A phenylalanine stood on a helix of YejG, an uncharacterized protein from Escherichia coli O6:H1, with acidic and basic side chains on the surface around it. This surface was the target of a 91-residue minibinder. Every structure described here was computed, as was every verdict on whether a swap strengthened, weakened or maintained binding; nothing was measured.

Target sequence: MTSLQLSIVHRLPQNYRWSAGFAGSKVEPIPQNGPCGDNSLVALKLLSPDGDNAWSVMYKLSQALSDIEVPCSVLECEGEPCLFVNRQDEFAATCRLKNFGVAIAEPFSNYNPF

Starting binder: SPNMHFTPDFLSDDVLDYMFAKAYRWVQKQVKNPATLKAINPIWDKMYDEILALKKKALKGSKKEQKKIAKEAQKVFNKYWKEIEKLIKND

A model of the two together, with the target as the first chain:
């Protein structure tokens, strides 16, 4: 028996895109209320990681997505691991994570300052 | 349209989620108006949750019950798919 640790995955309030770069995978934010291209990314963050295991959990979640052919990457975002998926795959990823017992929380909107 | 057939294979996490990912991508290709996809998403989420609950019930059951629940999952899919098809048509 193996199951992923149950945790809340927080969707960040803005979308991302791959940045042009030499040194591997990097992303940059894009406005969520503007036009988004088909290549935009959605970032998921653990809300309740158990400290040192956050990267291990996110890599396991990334493997779960890769197993169903959903492209994704685990990249550092503000010192924390974040799971990036294509925007077009957001719902498939959400369904997959629910199957593994992961709850998805809705973030606060960037356009609601308080 | 996606032709989803539910057999006891849907009890595999990979099979279920792969089936649903492919079907959702097909829907995305059919819909040009973002408002239409926005209306489909909560219906899709509800459909997936119901089928996931059936899968969890079937995993506790006999192979005979698993076949029965797979047929039940097919009925659930067909019900929600009719709603989704109407939205796609009115896109």
């Amino acid at each position: 028996m193996t199951s992923l640790q149950l945790s809340i995955v927080h969707r960040l309030p803005q979308n991302y895109r791959w940045s042009a770069g030499f040194a591997g995978s990097k992303v940059e934010p894009i406005p969520q209320n503007g036009p988004c291209g088909d290549n935009s990314l959605v970032a998921l963050k653990l809300l309740s990681p158990d400290g040192d295991n956050a990267w291990s959990v996110m890599y396991k979640l990334s493997q779960a997505l890769s197993d169903i052919e959903v492209p994704c990457s685990v990249l550092e975002c503000e010192g924390e691991p974040c799971l990036f998926v294509n925007r077009q795959d957001e719902f498939a990823a959400t369904c997959r994570l629910k199957n593994f017992g992961v709850a998805i929380a809705e973030p606060f909107s960037n356009y609601n300052p308080f | 349209s996606p032709n989803m057939h539910f057999t006891p294979d849907f009890l595999s996490d990979d099979v279920l989620d792969y089936m649903f990912a492919k079907a959702y991508r097909w829907v995305q290709k059919q819909v040009k108006n973002p408002a239409t996809l926005k209306a489909i998403n909560p219906i899709w989420d509800k459909m997936y949750d119901e089928i996931l609950a059936l899968k969890k019930k079937a995993l506790k059951g006999s192979k005979k019950e698993q076949k029965k629940i797979a047929k039940e999952a097919q009925k659930v899919f067909n019900k929600y798919w009719k709603e989704i098809e109407k939205l796609i048509k009115n896109d």

The binder met the target with two helices and a loop. Helix 1 ran from the target's Ile68, Arg96 and Asn99 toward Gln88 and the phenylalanine, Phe91. Helix 2 ran back from Phe91 past the target's Cys95 and Lys98. Each mutant was made from, and compared with, the best design so far, called the incumbent.

The first mutant, N3P/D13N, changed two loop residues. The binder's Asn3 had no lasting contact with the target, whereas its Asp13 made a backbone hydrogen bond with the target's Arg96 and both touched and hydrogen-bonded to Asn99. The pair was predicted to have essentially no effect on binding, and the starting design remained the incumbent. Pro3 found no partner, Asn13 only grazed Arg96 and Asn99, and the binder's Lys55 lost its hydrogen bond to Asn99. These polar contacts may have been worth little, since water could replace them.

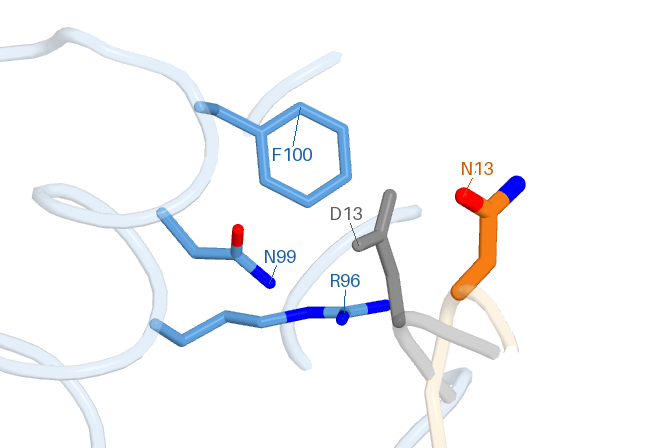
The D13N swap, with the old side chain in gray, the new one in orange, and the target's Arg96, Asn99 and Phe100 in blue. Dashes in these pictures mark polar contacts in a single prediction; the discussion ignores those that don't recur across predictions.

D14E/Y18D altered helix 1. The binder's Asp14 formed a salt bridge with the target's Arg96 while lying near the like-charged Asp67, and its Tyr18 rested on the target's Ile68 and Glu69. For this mutant, the modelled association was strongly disfavored relative to the incumbent. No reliable binding arrangement emerged. Replacing a ring that covered Ile68 with a carboxylate beside Glu69 was a plausible cause, although the two swaps were not separated.

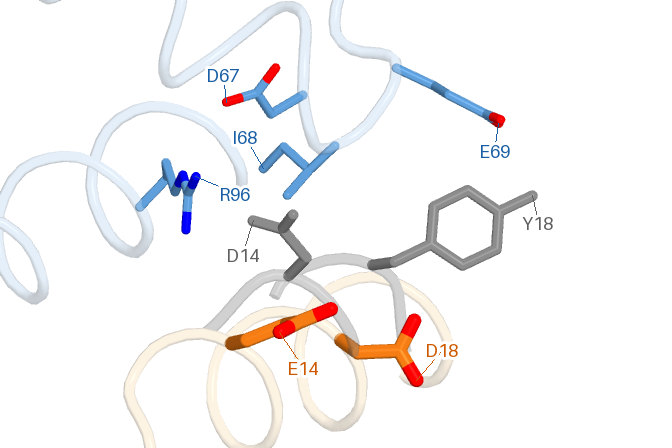
D14E and Y18D with the target's Asp67, Ile68, Glu69 and Arg96.

Q28L/Y48F removed a polar group from each helix. The binder's Gln28 lay against the target's Gln88 and hydrogen-bonded to its backbone; Tyr48 did the same with the target's Cys95 and also touched Lys98. Our model estimated that the pair boosted binding, and this mutant became the incumbent. Leu28 still leaned on Gln88, while Phe48 met Cys95 and Asn99. Nonpolar contact may have repaid the lost hydrogen bonds, but neither swap could be credited alone.

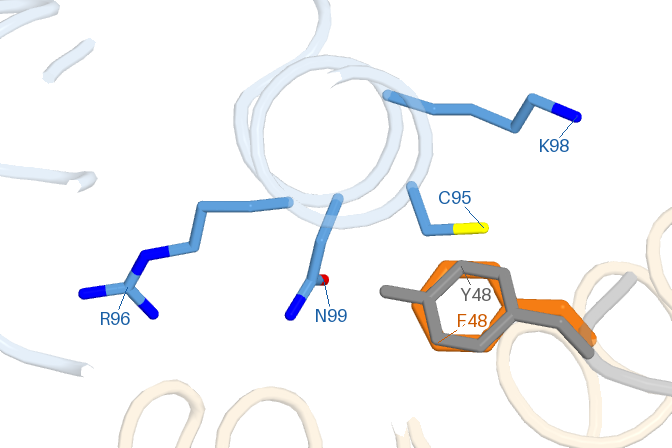
Y48F with the target's Cys95, Arg96, Lys98 and Asn99.

A21I/L28S enlarged one side chain of helix 1 and shortened another. Ala21 scarcely reached the target's Ile68 and Ala92, and Leu28 touched its Gln88. The swaps were predicted to weaken binding and were dropped. Ile21 settled against the target's Ile68, Val70 and Ala92, and the binder's Lys22 gained a salt bridge with Glu69. However, Ser28 had no steady partner, and the binder's Leu52 left the target's Lys98. Either these losses outweighed the gains or isoleucine fitted less comfortably than its contacts suggested.

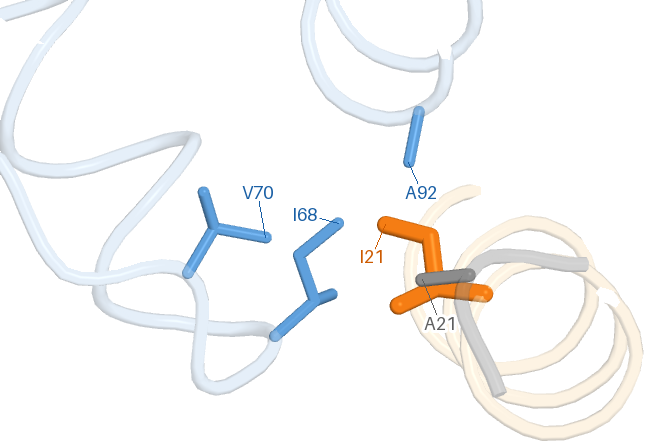
A21I with the target's Ile68, Val70 and Ala92.

N41F/F48Y changed helix 2, where Asn41 touched the target's Phe91 and Phe48 lay on its Cys95 and Asn99. For the binder carrying both swaps, the computed association was disfavored, and the incumbent stayed. Phe41 contacted the target's Phe91 and Tyr111, and Tyr48 recovered the hydrogen bond to the Cys95 backbone. Elsewhere, the binder's Trp44 lost Phe91, its Leu52 lost Lys98, and its Arg25 traded a salt bridge with Asp89 for one with Glu69. One possible reading was that Phe41 and the bulky Trp44 competed for the same target ring.

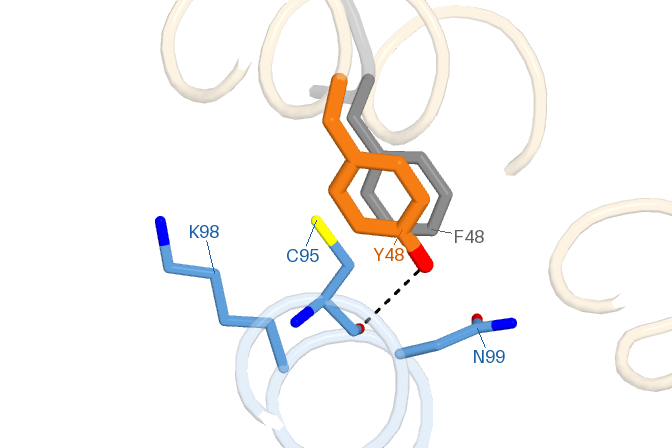
F48Y with the target's Cys95, Lys98 and Asn99.

D17E/Y24H lay in helix 1. Asp17 nestled among the target's Ile68, Arg96 and Asn99, making a salt bridge with the arginine and a hydrogen bond with the asparagine, while the binder's Tyr24 touched Phe91. Our model estimated that these swaps greatly diminished binding, and they were discarded. The binder could not be placed with confidence. Glutamate kept the charge but may have been too long for the niche, and histidine may have covered Phe91 less well.

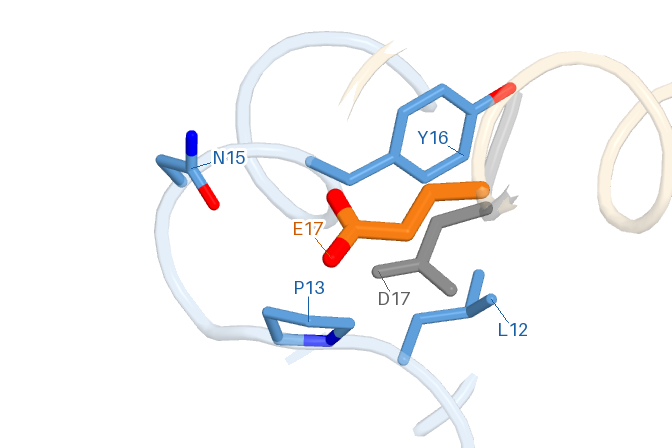
D17E, with the old binder overlaid on the new pose and the target's Leu12, Pro13, Asn15 and Tyr16 drawn.

L37V/K38L/F48D/K55Q spanned helix 2. Leu37 rested on the target's Pro113 and Phe114, Lys38 brushed its Tyr111, Phe48 contacted its Cys95 and Asn99, and Lys55 hydrogen-bonded to that same asparagine. The set was predicted to weaken binding severely and was not kept. No dependable complex was available to inspect. On chemical grounds F48D was the chief suspect, because a charge is costly to bury where a ring has been, but the other swaps could have contributed.

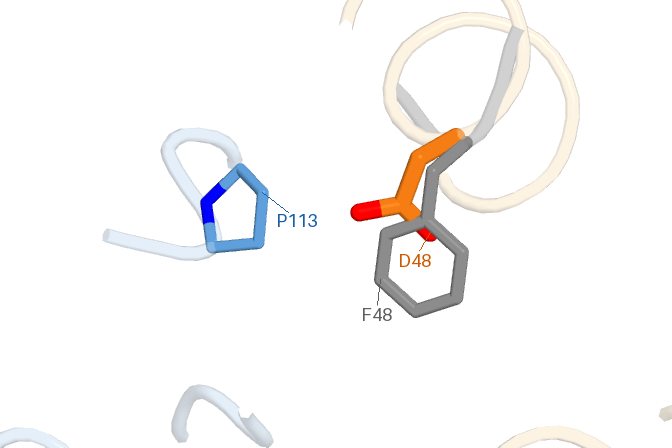
F48D, with the old binder overlaid on the new pose and the target's Pro113 drawn.

D14T/L28R/N41F/W44M involved both helices. Asp14 sat by the target's Arg96 and Asp67, Leu28 touched its Gln88, and Asn41 and Trp44 both met its Phe91. The modelled association of this mutant was favored, making it the new incumbent. Thr14 gave up the salt bridge and lay against Asp67 and Ile68 without charge repulsion, while the binder's Asp13 took over the pairing with Arg96, itself coming near Asp67. Arg28 retained Gln88 and reached the target's Asp38 for a salt bridge and the Pro113 backbone for a hydrogen bond, despite the target's nearby Arg87.

The binder's Phe41 now contacted Glu90, Phe91 and Phe108, and its Met44 stayed on Phe91. Since N41F had appeared in a losing mutant alongside Trp44, flexible methionine may have made room for the ring, although no mutant isolated that effect.

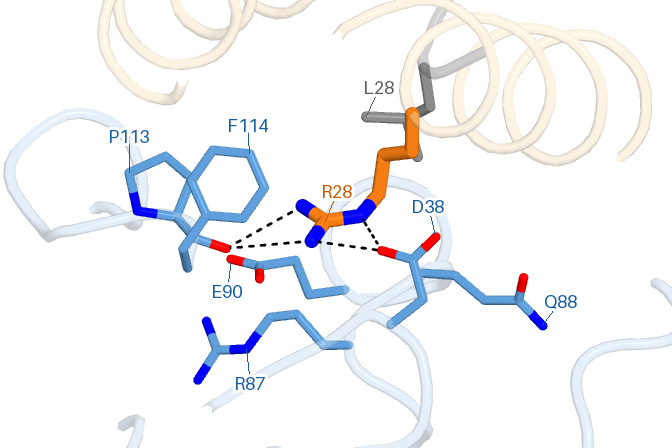
L28R with the target's Asp38, Arg87, Gln88, Glu90, Pro113 and Phe114.

D45L/F48Y changed adjacent turns of helix 2. Asp45 formed a salt bridge with the target's Lys98, and Phe48 by now lay on Cys95 and Lys98. Our model estimated that the pair boosted binding, and both swaps were carried forward. Leu45 covered the target's Phe91 and Thr94, and Tyr48 added the hydrogen bond to the Cys95 backbone, though the binder's Phe41 slipped off Phe108. Leucine plausibly extended the nonpolar cluster around Phe91. Winning mutants had now carried either ring at position 48, so the value of the hydroxyl remained unsettled.

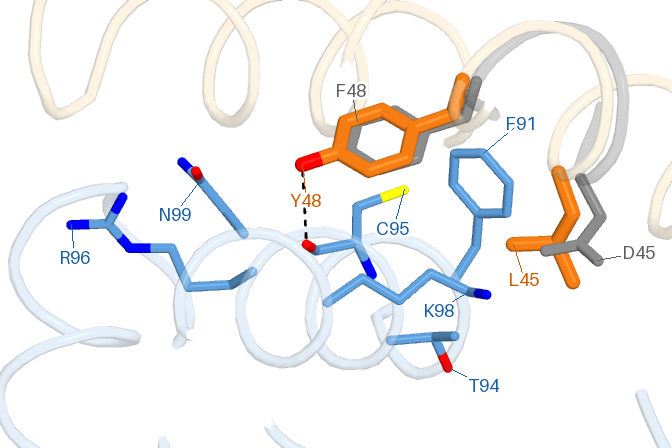
D45L and F48Y with the target's Phe91, Thr94, Cys95, Arg96, Lys98 and Asn99.

T14D/R28H revisited helix 1, where Thr14 touched the target's Asp67 and Ile68, and Arg28 paired with its Asp38 and leaned on Gln88. The swaps were predicted to leave binding about the same, so the incumbent stood. His28 kept only Gln88. Asp14 regained the salt bridge with Arg96, together with the unfavorable proximity to Asp67, as the binder's Asp13 lost both. The neighboring aspartates seemed able to substitute for each other, and the bridge to Asp38 appeared dispensable in this combination.

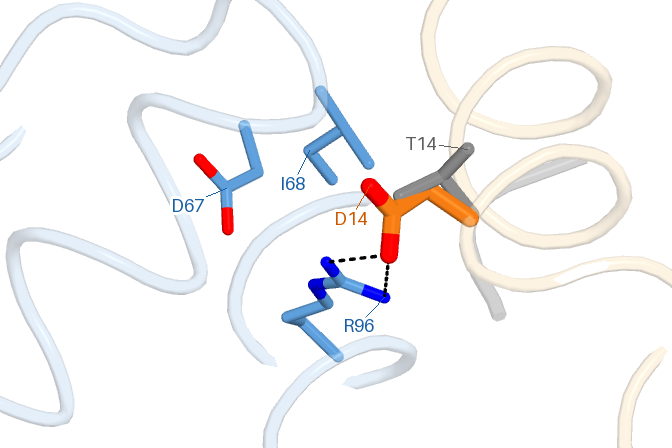
T14D with the target's Asp67, Ile68 and Arg96.

R25G removed a helix 1 side chain that hydrogen-bonded to the backbone of the target's Glu69 and formed a salt bridge with its Asp89. For the binder carrying this single swap, the predicted association was disfavored relative to the incumbent, and arginine was retained. Gly25 made only glancing contact with Ile68 and Glu69, and the binder sat differently on the target. The arginine's contacts may have helped orient the helix, which glycine would also tend to loosen.

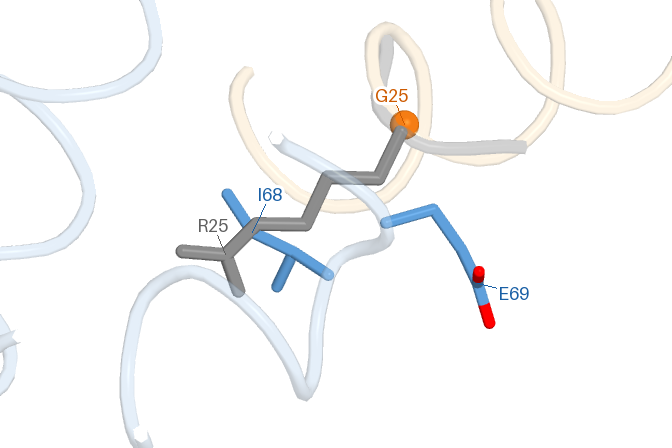
R25G, with the old binder overlaid on the new pose and the target's Ile68 and Glu69 drawn.

D17W replaced the binder aspartate that touched the target's Ile68 and bonded to its Arg96 and Asn99. Our model estimated that the swap sharply diminished binding, and it was rejected. The resulting placement was too uncertain to assign contacts. Tryptophan was both larger and unable to form the salt bridge. Taken with the earlier mutant containing D17E, this suggested a niche suited to a short carboxylate.

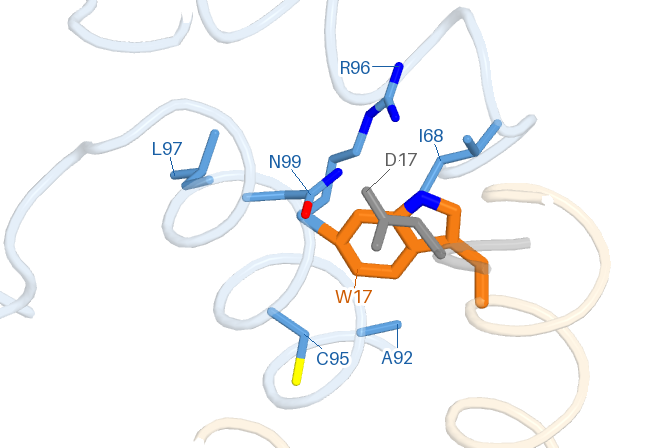
D17W with the target's Ile68, Ala92, Cys95, Arg96, Leu97 and Asn99.

D13W/R28N/L45Y/K55Y reached across the loop and both helices. Asp13 bonded to the target's Arg96 near Asp67, Arg28 engaged its Asp38 and Gln88, Leu45 covered its Phe91 and Thr94, and Lys55 just skimmed its Asn99. The combination was predicted to weaken binding greatly, leaving the incumbent in place. No trustworthy arrangement was found. Lost salt bridges and crowding by the new aromatic rings were both possible causes, and they could not be told apart.

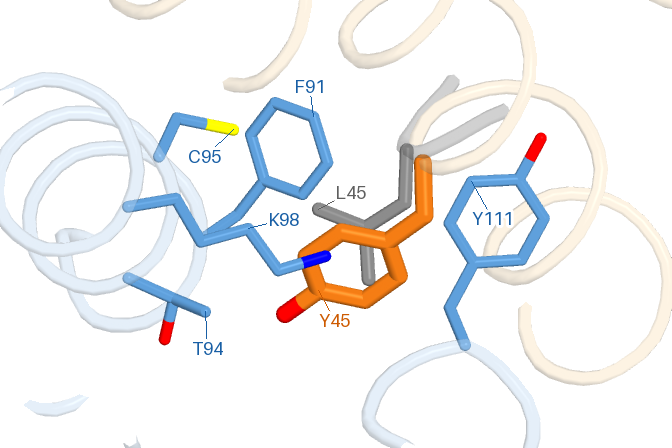
L45Y with the target's Phe91, Thr94, Cys95, Lys98 and Tyr111.

P8L/L52M changed a loop proline with no stable target contact and a helix 2 leucine lying against the target's Lys98 and Asn99. The computed association was on par with that of the incumbent, which was kept. Leu8 remained unengaged, and Met52 hardly reached Asn99. The binder's Asp13 lost its bonds to Arg96, while its Tyr24 gained contact with Gln88 and a hydrogen bond to Glu90. These changes may have offset one another, or each may have mattered little.

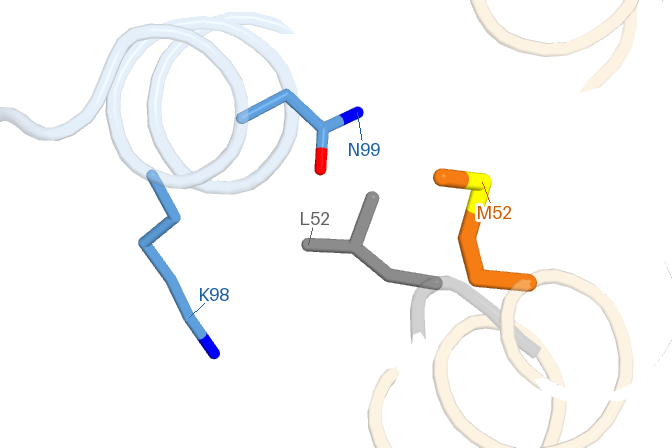
L52M with the target's Lys98 and Asn99.

Y18K replaced a helix 1 tyrosine that rested on the target's Ile68 and Glu69 and, in this incumbent, hydrogen-bonded to the glutamate. Our model estimated that the swap boosted binding, and the mutant became the incumbent. Lys18 touched only Ile68. Farther away, the binder's Arg28 hydrogen-bonded to the backbone of the target's Pro113 and its Leu37 settled on that proline, while its Arg25 lost the bond to Glu69. The local contacts did not explain the gain. A positive charge may have suited the acidic neighborhood of Asp67 and Glu69, consistent with the poor showing of the mutant containing Y18D, but Lys18 formed no salt bridge.

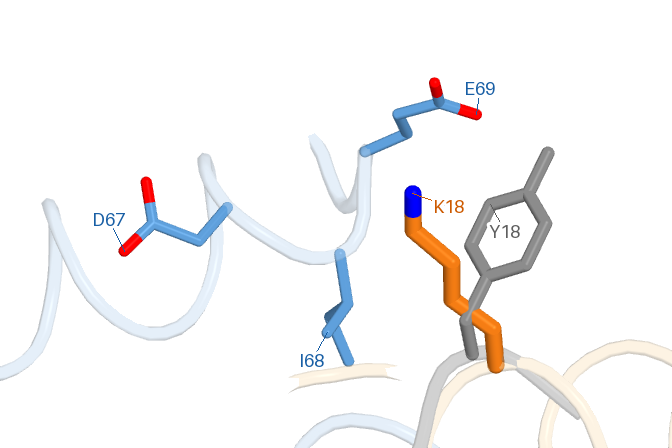
Y18K with the target's Asp67, Ile68 and Glu69.

This mutant was the best design overall, differing from the start by D14T/Y18K/Q28R/N41F/W44M/D45L. It was predicted to bind far better than the starting design, and its interface was modelled with confidence.

Final binder: SPNMHFTPDFLSDTVLDKMFAKAYRWVRKQVKNPATLKAIFPIMLKMYDEILALKKKALKGSKKEQKKIAKEAQKVFNKYWKEIEKLIKND

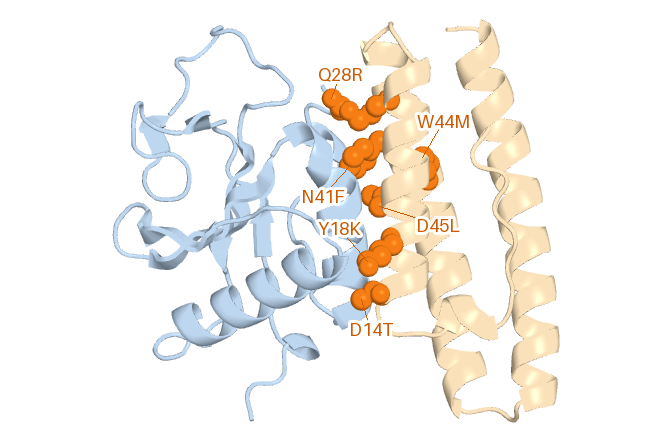
The whole final complex, with the target in pale blue, the binder in pale orange, and the side chains that differ from the start as orange spheres.

The predictions favored a binder that combined a polar anchor with a nonpolar cluster. The anchor was Asp17, a short acid fitted against the target's Ile68, Arg96 and Asn99. The cluster surrounded the target's Phe91 with the binder's Phe20, Tyr24, Phe41, Met44 and Leu45, a mix of rings and aliphatic chains supported as a group rather than singly. Beside it, the favored designs kept an aromatic ring at position 48 over the target's Cys95, and Leu37 against the target's terminal Pro113 and Phe114.

Around these, the predictions preferred lysine to tyrosine at binder position 18, and arginine to glycine at 25, although Arg25 was not among the final contacts. The best design also offered Asp13 to the target's Arg96, Arg28 to its Asp38 and Asp49 to its Lys98, with some latitude evident at binder positions 13, 14, 28 and 52. The clearest things to avoid were a bulky ring at 17 and glycine at 25. With less certainty, because the swaps came in combinations, the predictions also argued against acids at 18 or 48, glutamate at 17, serine at 28, and Phe41 alongside Trp44.